The target was 6-carboxy-5,6,7,8-tetrahydropterin synthase from Gemmatimonadota, and the binder was an antibody Fv of 225 residues.

Target sequence: MDERMVYTVSAQAHYDAAHFLRNYDGKCAQLHGHRYVVEVAVQSEELDESGIAFDFVDLKAHLRDLAGMLDHQNLNDLAPFREVETSAENQAAWFYRELKARLPEKLAGGLLYARVWETPTNWAQYGPAHAPLPASRTFPVD

Starting Fv: VH: QITLKESGPTLVKPTQTLTLTCTVSGFSLTSHNVHWIRQPPGKALEWLGVIHHNGYKDYNAAFMSRLTITKDNSKNQVVLTMNNMDPVDTATYYCARIDSITEYFLYWGQGTLVTVSS VL: DIQMTQSPSSLSASVGDRVTITCKASQDIYFMLAWYQQKPGKAPKLLIYDATNRATGVPDRFSGSGYGTDFTFTISSLQPEDIATYFCQQQYKDPLTFGQGTKLEIK

Co-folded model of the target and the binder:
Amino acid sequence: MDERMVYTVSAQAHYDAAHFLRNYDGKCAQLHGHRYVVEVAVQSEELDESGIAFDFVDLKAHLRDLAGMLDHQNLNDLAPFREVETSAENQAAWFYRELKARLPEKLAGGLLYARVWETPTNWAQYGPAHAPLPASRTFPVD
Amino acid sequence: QITLKESGPTLVKPTQTLTLTCTVSGFSLTSHNVHWIRQPPGKALEWLGVIHHNGYKDYNAAFMSRLTITKDNSKNQVVLTMNNMDPVDTATYYCARIDSITEYFLYWGQGTLVTVSS
Amino acid sequence: DIQMTQSPSSLSASVGDRVTITCKASQDIYFMLAWYQQKPGKAPKLLIYDATNRATGVPDRFSGSGYGTDFTFTISSLQPEDIATYFCQQQYKDPLTFGQGTKLEIK
Repeated sequence: MDERMVYTVSAQAHYDAAHFLRNYDGKCAQLHGHRYVVEVAVQSEELDESGIAFDFVDLKAHLRDLAGMLDHQNLNDLAPFREVETSAENQAAWFYRELKARLPEKLAGGLLYARVWETPTNWAQYGPAHAPLPASRTFPVD
Repeated sequence: QITLKESGPTLVKPTQTLTLTCTVSGFSLTSHNVHWIRQPPGKALEWLGVIHHNGYKDYNAAFMSRLTITKDNSKNQVVLTMNNMDPVDTATYYCARIDSITEYFLYWGQGTLVTVSS
Repeated sequence: DIQMTQSPSSLSASVGDRVTITCKASQDIYFMLAWYQQKPGKAPKLLIYDATNRATGVPDRFSGSGYGTDFTFTISSLQPEDIATYFCQQQYKDPLTFGQGTKLEIK
């Protein structure tokens, strides 16, 4: 019997934002900035007639639109973080939920995770617990 | 059943301090934030500020010099204090809560009209 | 602060008419706009959130559209109980700001 095989594709966007944590004892309680990278991954068992699981242009466009909402902003002033802290965890959850709600049904049905890097090595991720975790990326520091 | 209800004086003299209490039911102040919003007669609503579930406060800069929001989690009460009232502060004052699903103001108190006059 | 400008300020229409109200934001608020109904002496009632989504229990005759800075609220067939003031609200960036309202009357 064959194992279940799937196609997985990803897209990334970046945004530069400042934030602080409202209930935190440490340097993250002071206003500071990051170059964030957000990554999403979508899974499909099938390809379309063109041999594509789904269109990267559409996925990237939606992701860049959401990232643009946060770009060059103080996250603490923005609606997504009015009711929750501006942590990378809550940013990842926001991207996942907004993409799930706004992507075409084909893409939304296969959304595996949203992952937010707040540094080249530190990230937080949100998605279904049963989904396989993709390999982490580490940016070169040299 | 989620409810919010504002209480306090309906008439204040200029320069006096206004104190309003929002009593909540059907949710915990340790889990949800509560906002204060006012509406001058015939004018747009104005967002005043919020107190977070963890006690953090954020105020509209236009009011922050004279506005304080506090709460008592065990009494289910959120308190608005506004110093140095002026006739332009005459408005209906609301407390409100954002809905977790829509992320917009779904739950409002009935409002209380506060008149500022001599 | 993001200014929200509604048009018209008041509107008179007959039962069964299609009613359209517009809201313009002074800067891009993306999709983060709500429409509220407010009857005299009552708290606002959420009708539309995220520009296009009806809140639970809101009749199908109410709809919203728009993205960015220009938004439209529509009542497809006006009913007697729809007499109210309607206003928009941007939820994108603090301080949260509201339109000045559109008073809707029946002819």

The site considered here comprised target loop residues F20, R22, N23, Q73, L78, A79, P80, R82, E83 and E85, together with the helical residues M69, N76, D77 and R102. Numbering runs sequentially along each chain and follows no antibody convention. All structures and binding outcomes were predicted, and none was measured. Each variant was built on and compared with the best design available at that point, termed the template. The starting Fv, which served as the first template, could not be placed on the target with confidence.

## Variant 1

Light Y30F + K93S, in CDR-L1 and CDR-L3 respectively, was predicted to be deleterious. The pair removed a phenolic hydroxyl and a positive charge. Neither template nor variant had a reliable pose, so the loss could not be traced to a contact or to either substitution.

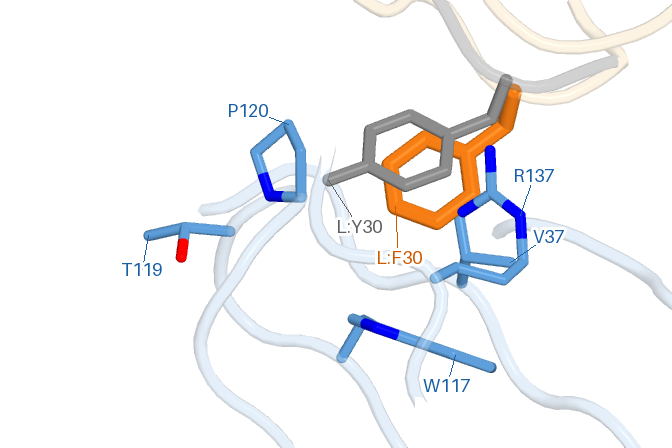
Light Y30F near target W117, T119 and P120, with the old binder overlaid on the new pose (old side chain gray, new orange, target residues blue). Throughout, dashed lines are the polar contacts of just the one model drawn; the text goes by what most predictions agree on, which may be fewer bonds.

## Variant 2

With heavy Y56F + light Y30H, computed binding went down. The CDR-H2 tyrosine lost its hydroxyl, while the CDR-L1 tyrosine became a smaller, more polar ring. Docking remained uncertain, and the two effects were not separable.

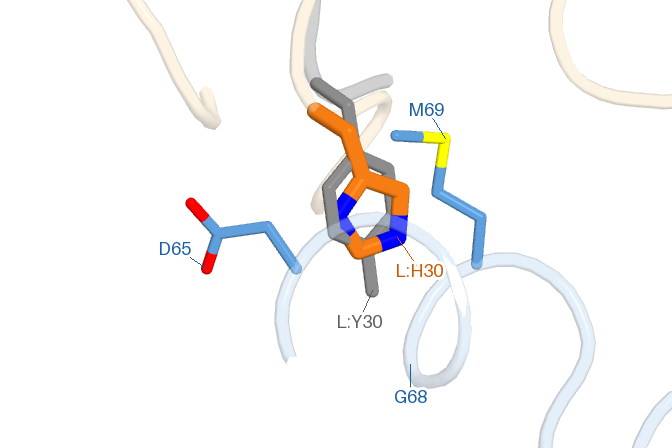
Light Y30H beside target D65, G68 and M69.

## Variant 3

Light M32I + Q91D also lowered computed binding. It put a branched side chain into CDR-L1 and a negative charge into CDR-L3, but no dependable model showed which was poorly tolerated.

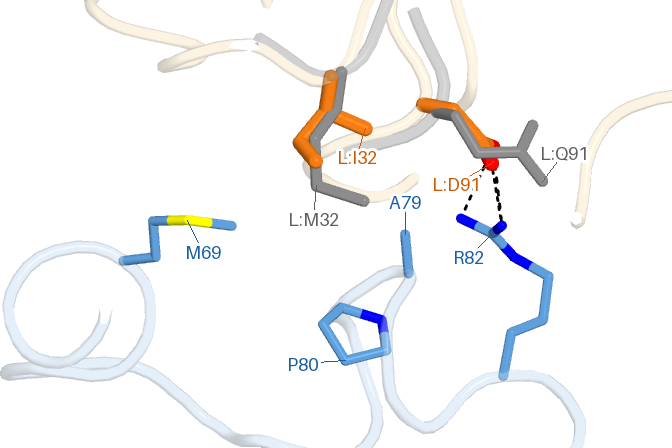
Light M32I + Q91D with target M69, A79, P80 and R82.

## Variant 4

Light D50W was predicted to be deleterious. A small acidic residue in CDR-L2 gave way to a bulky indole, whose contacts could not be established.

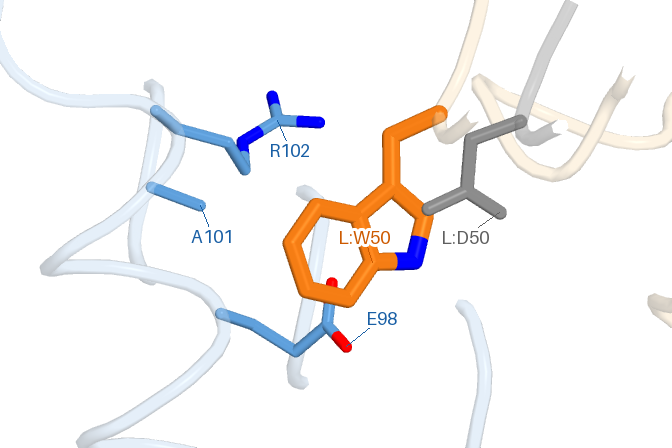
Light D50W near target E98, A101 and R102.

## Variant 5

Computed binding fell with light Y92T. The substitution replaced a CDR-L3 aromatic ring with a short polar side chain, suggesting that the ring was useful, although the pose was too uncertain to show how.

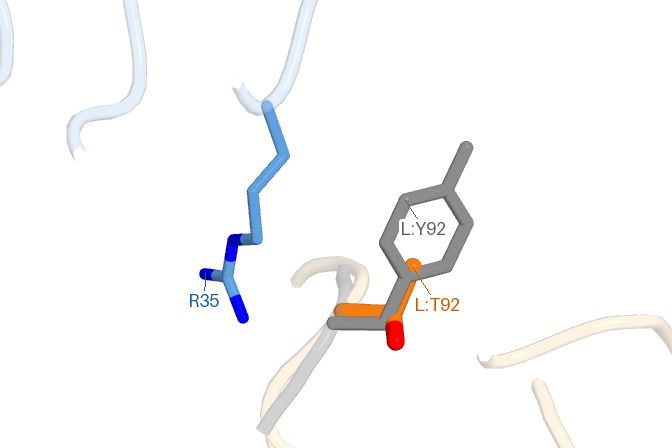
Light Y92T and target R35, with the old binder superimposed on the new pose.

## Variant 6

Heavy I98H + light L96E was deleterious in the prediction. Both substitutions made hydrophobic positions polar, in CDR-H3 and CDR-L3 respectively. Either might have disturbed packing, but there was no trustworthy complex against which to check this.

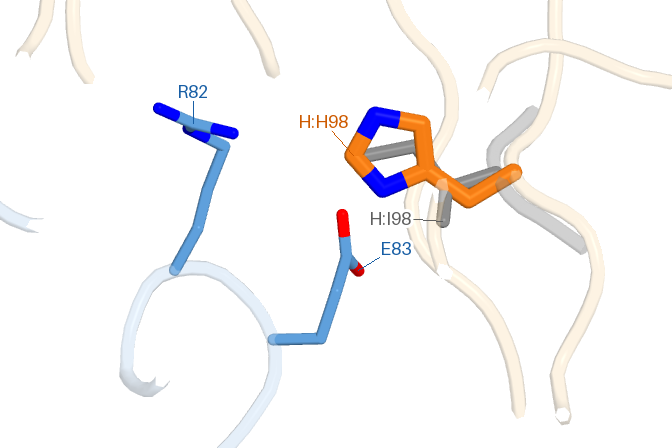
Heavy I98H beside target R82 and E83.

## Variant 7

Light K93N reduced computed binding. Asparagine lacks both the reach and the charge of lysine, and the unresolved binding mode left open which mattered.

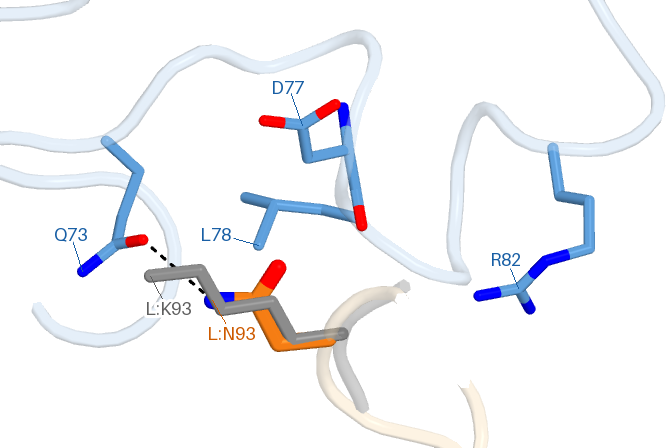
Light K93N with target Q73, D77, L78 and R82.

## Variant 8

Light D50V was predicted to be neutral and was not retained. Whereas the aspartate had no assignable contacts, the valine just grazed target E98 and R102. Taken with variant 4, this suggested a peripheral position that could do without its charge but accommodated tryptophan poorly.

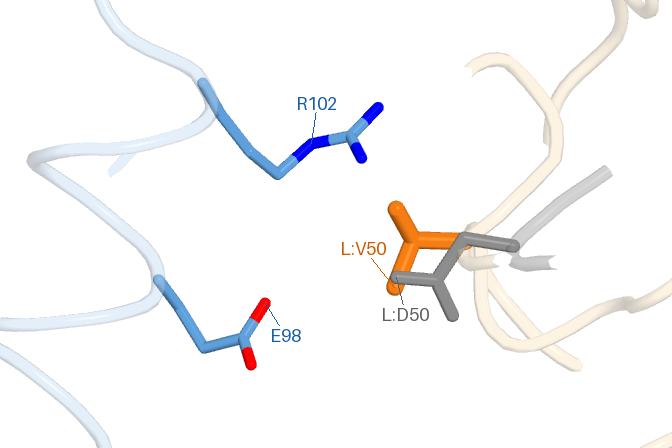
Light D50V near target E98 and R102.

## Variant 9

For light Y92I, computed binding went down, again without a reliable pose. Since threonine had also fared poorly, a β-branched side chain seemed an inadequate replacement for the ring, whether polar or hydrophobic.

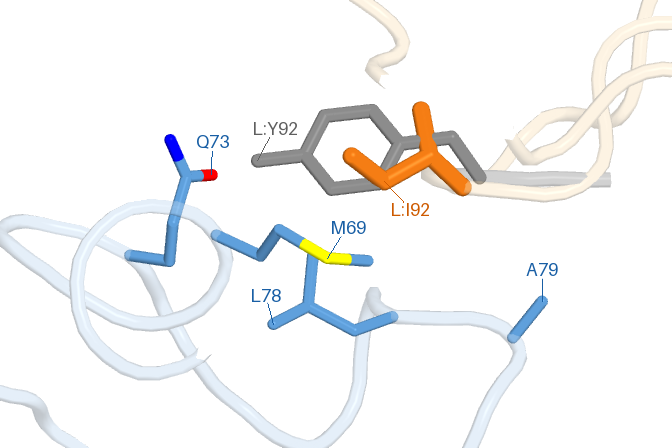
Light Y92I among target M69, Q73, L78 and A79.

## Variant 10

Heavy I98L was predicted to be beneficial, and this variant became the template. The isoleucine's contacts had been undefined, but the CDR-H3 leucine now rested against target R82 and E83. Leucine keeps the same volume while branching farther from the backbone, which may have improved the fit against the aliphatic parts of these charged residues.

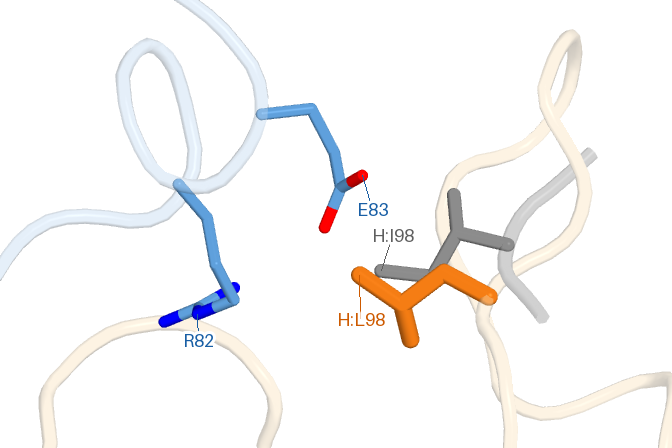
Heavy I98L beside target R82 and E83.

## Variant 11

With light Y92W, computed binding went up sharply, and the substitution was carried forward. The tyrosine had lain against target M69 and L78, hydrogen bonding to the M69 backbone. Tryptophan gave up that bond but extended the packing to target A79 and P80, while preserving a main-chain hydrogen bond with A79.

Elsewhere, heavy N33 lost its hydrogen bond to the target R82 backbone, heavy L98 its contact with R82, and light M32 its contact with target M69. Broader coverage of this nonpolar patch by the indole apparently outweighed those losses, consistent with the poor showing of smaller residues here.

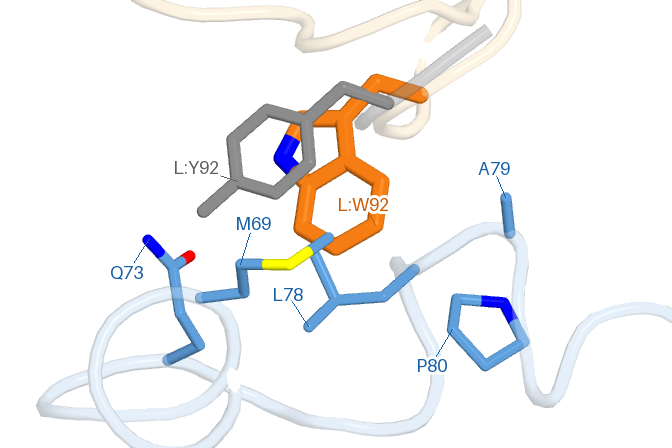
Light Y92W with target M69, L78, A79 and P80.

## Variant 12

Light K93L was predicted to be deleterious. The lysine had hydrogen bonded to target Q73 and packed against L78, whereas leucine contacted target D77 instead. A new hydrogen bond from the light W92 backbone to target R82 evidently did not compensate. A long side chain with a polar tip seemed preferable, in keeping with the earlier asparagine and serine variants.

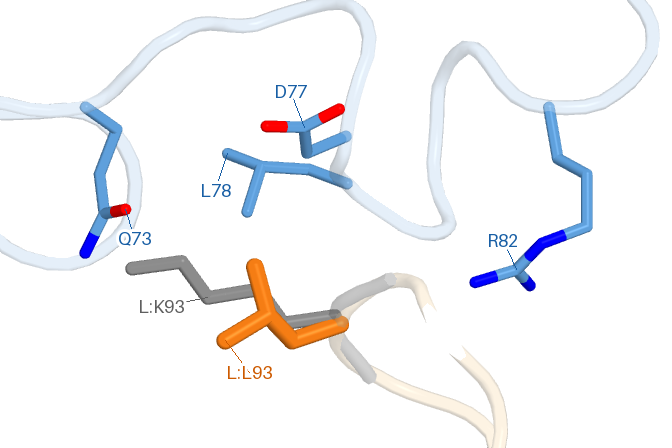
Light K93L among target Q73, D77, L78 and R82.

## Variant 13

Computed binding dropped steeply with light Y30L. Both side chains packed against target M69, but the surrounding interface shifted. Light D28 met target M69, light W92 reached target W94 and light Y67 hydrogen bonded to target R102, while heavy E103 lost contact with target E83. The tyrosine may have helped to orient the Fv, and the added contacts did not make up for its removal.

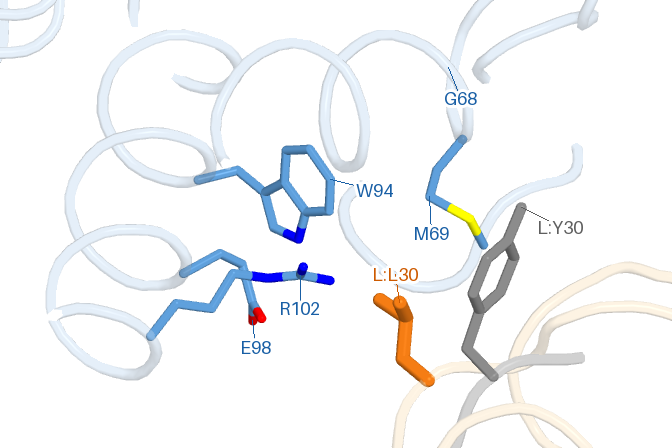
Light Y30L near target M69, W94 and R102.

## Variant 14

Light F31K was predicted to be beneficial and entered the template. Neither residue at this CDR-L1 position made persistent contact with the target, although heavy L98 regained its packing against target R82. Direct contacts therefore did not explain the gain, which may have reflected a subtle change in loop shape or docking.

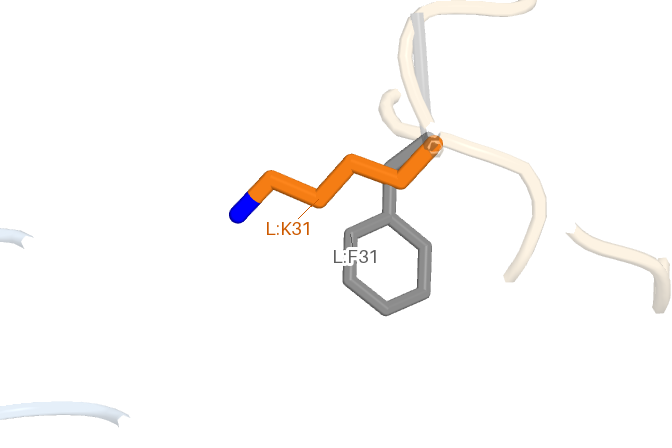
Light F31K, with no target residue close enough to be drawn.

## Variant 15

Heavy N54E + D58K raised computed binding, and both CDR-H2 substitutions were kept. Heavy N54 had only brushed target R22, N23 and E85. The glutamate packed against R22 and N23 and formed a salt bridge with R22, despite lying near the like-charged E85. Heavy H52 also gained a hydrogen bond to target R22.

Heavy D58 had sat close to another acid, target D77. Lysine replaced this likely repulsion with a salt bridge and hydrogen bonded to the target N76 backbone. Better charge complementarity was a plausible explanation, but neither substitution was tested alone.

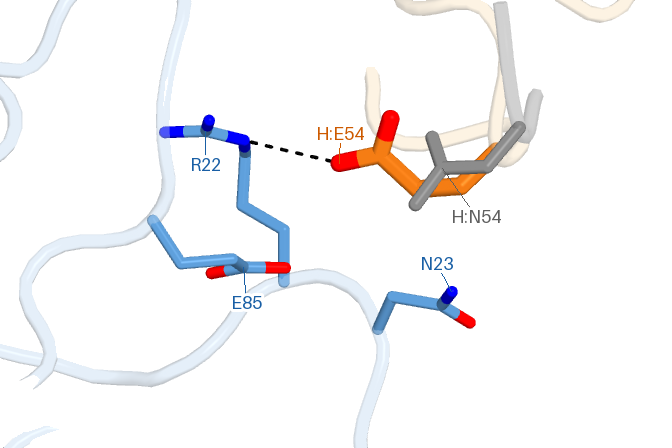
Heavy N54E with target R22, N23 and E85.

## Variant 16

Light Y30V was predicted to be strongly deleterious. Valine, like tyrosine, still touched target M69, so the contacts alone did not account for the loss. Together with the leucine variant, it suggested that an aliphatic group could not reproduce the fit of the broad phenolic ring against methionine.

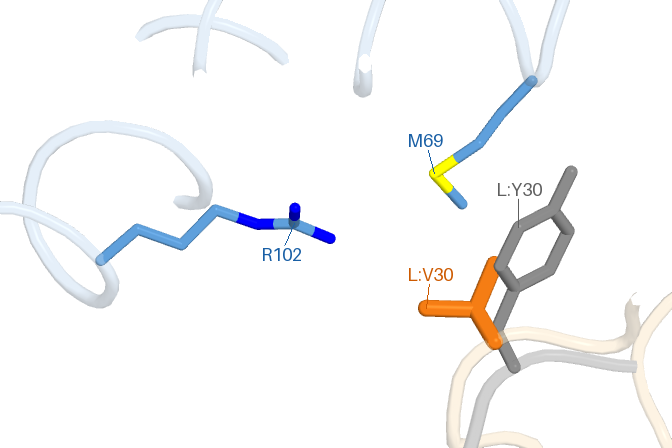
Light Y30V near target M69 and R102.

## The final design and its interface

The best design combined heavy N54E + D58K + I98L with light F31K + Y92W. Its computed binding was far above that of the starting Fv, and its interface was modelled with confidence.

Final Fv: VH: QITLKESGPTLVKPTQTLTLTCTVSGFSLTSHNVHWIRQPPGKALEWLGVIHHEGYKKYNAAFMSRLTITKDNSKNQVVLTMNNMDPVDTATYYCARLDSITEYFLYWGQGTLVTVSS VL: DIQMTQSPSSLSASVGDRVTITCKASQDIYKMLAWYQQKPGKAPKLLIYDATNRATGVPDRFSGSGYGTDFTFTISSLQPEDIATYFCQQQWKDPLTFGQGTKLEIK

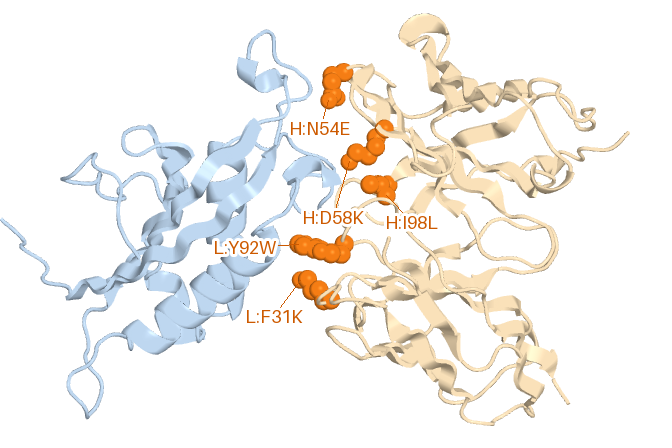
The whole final complex, with the target pale blue, the binder pale orange and side chains that differ from the start as orange spheres.

The predictions favored aromatic coverage of the target's nonpolar patch, with light W92 across M69, L78, A79 and P80, and light Y30 against M69. In the same CDR-L3 loop as W92, light K93 reached target Q73 and L78, the light Q91 backbone hydrogen bonded to target R82, and light D94 formed a salt bridge with R82 and a main-chain hydrogen bond with target D77. On the heavy chain, they favored leucine at position 98 against target R82 and E83 and, as a pair, an acid at 54 facing target R22 and a base at 58 facing target D77. Heavy H52 and Y56 also lay against target R22, with Y56 extending to target F20, and heavy E103 rested on target E83.

The predictions argued most strongly against aliphatic replacements for light Y30. They also disfavored small or branched residues at light 92, shorter uncharged residues at light 93 and tryptophan at light 50. Overall, the modelled site preferred large rings on its nonpolar patch, flanked by polar and charged side chains matched to the surrounding target residues.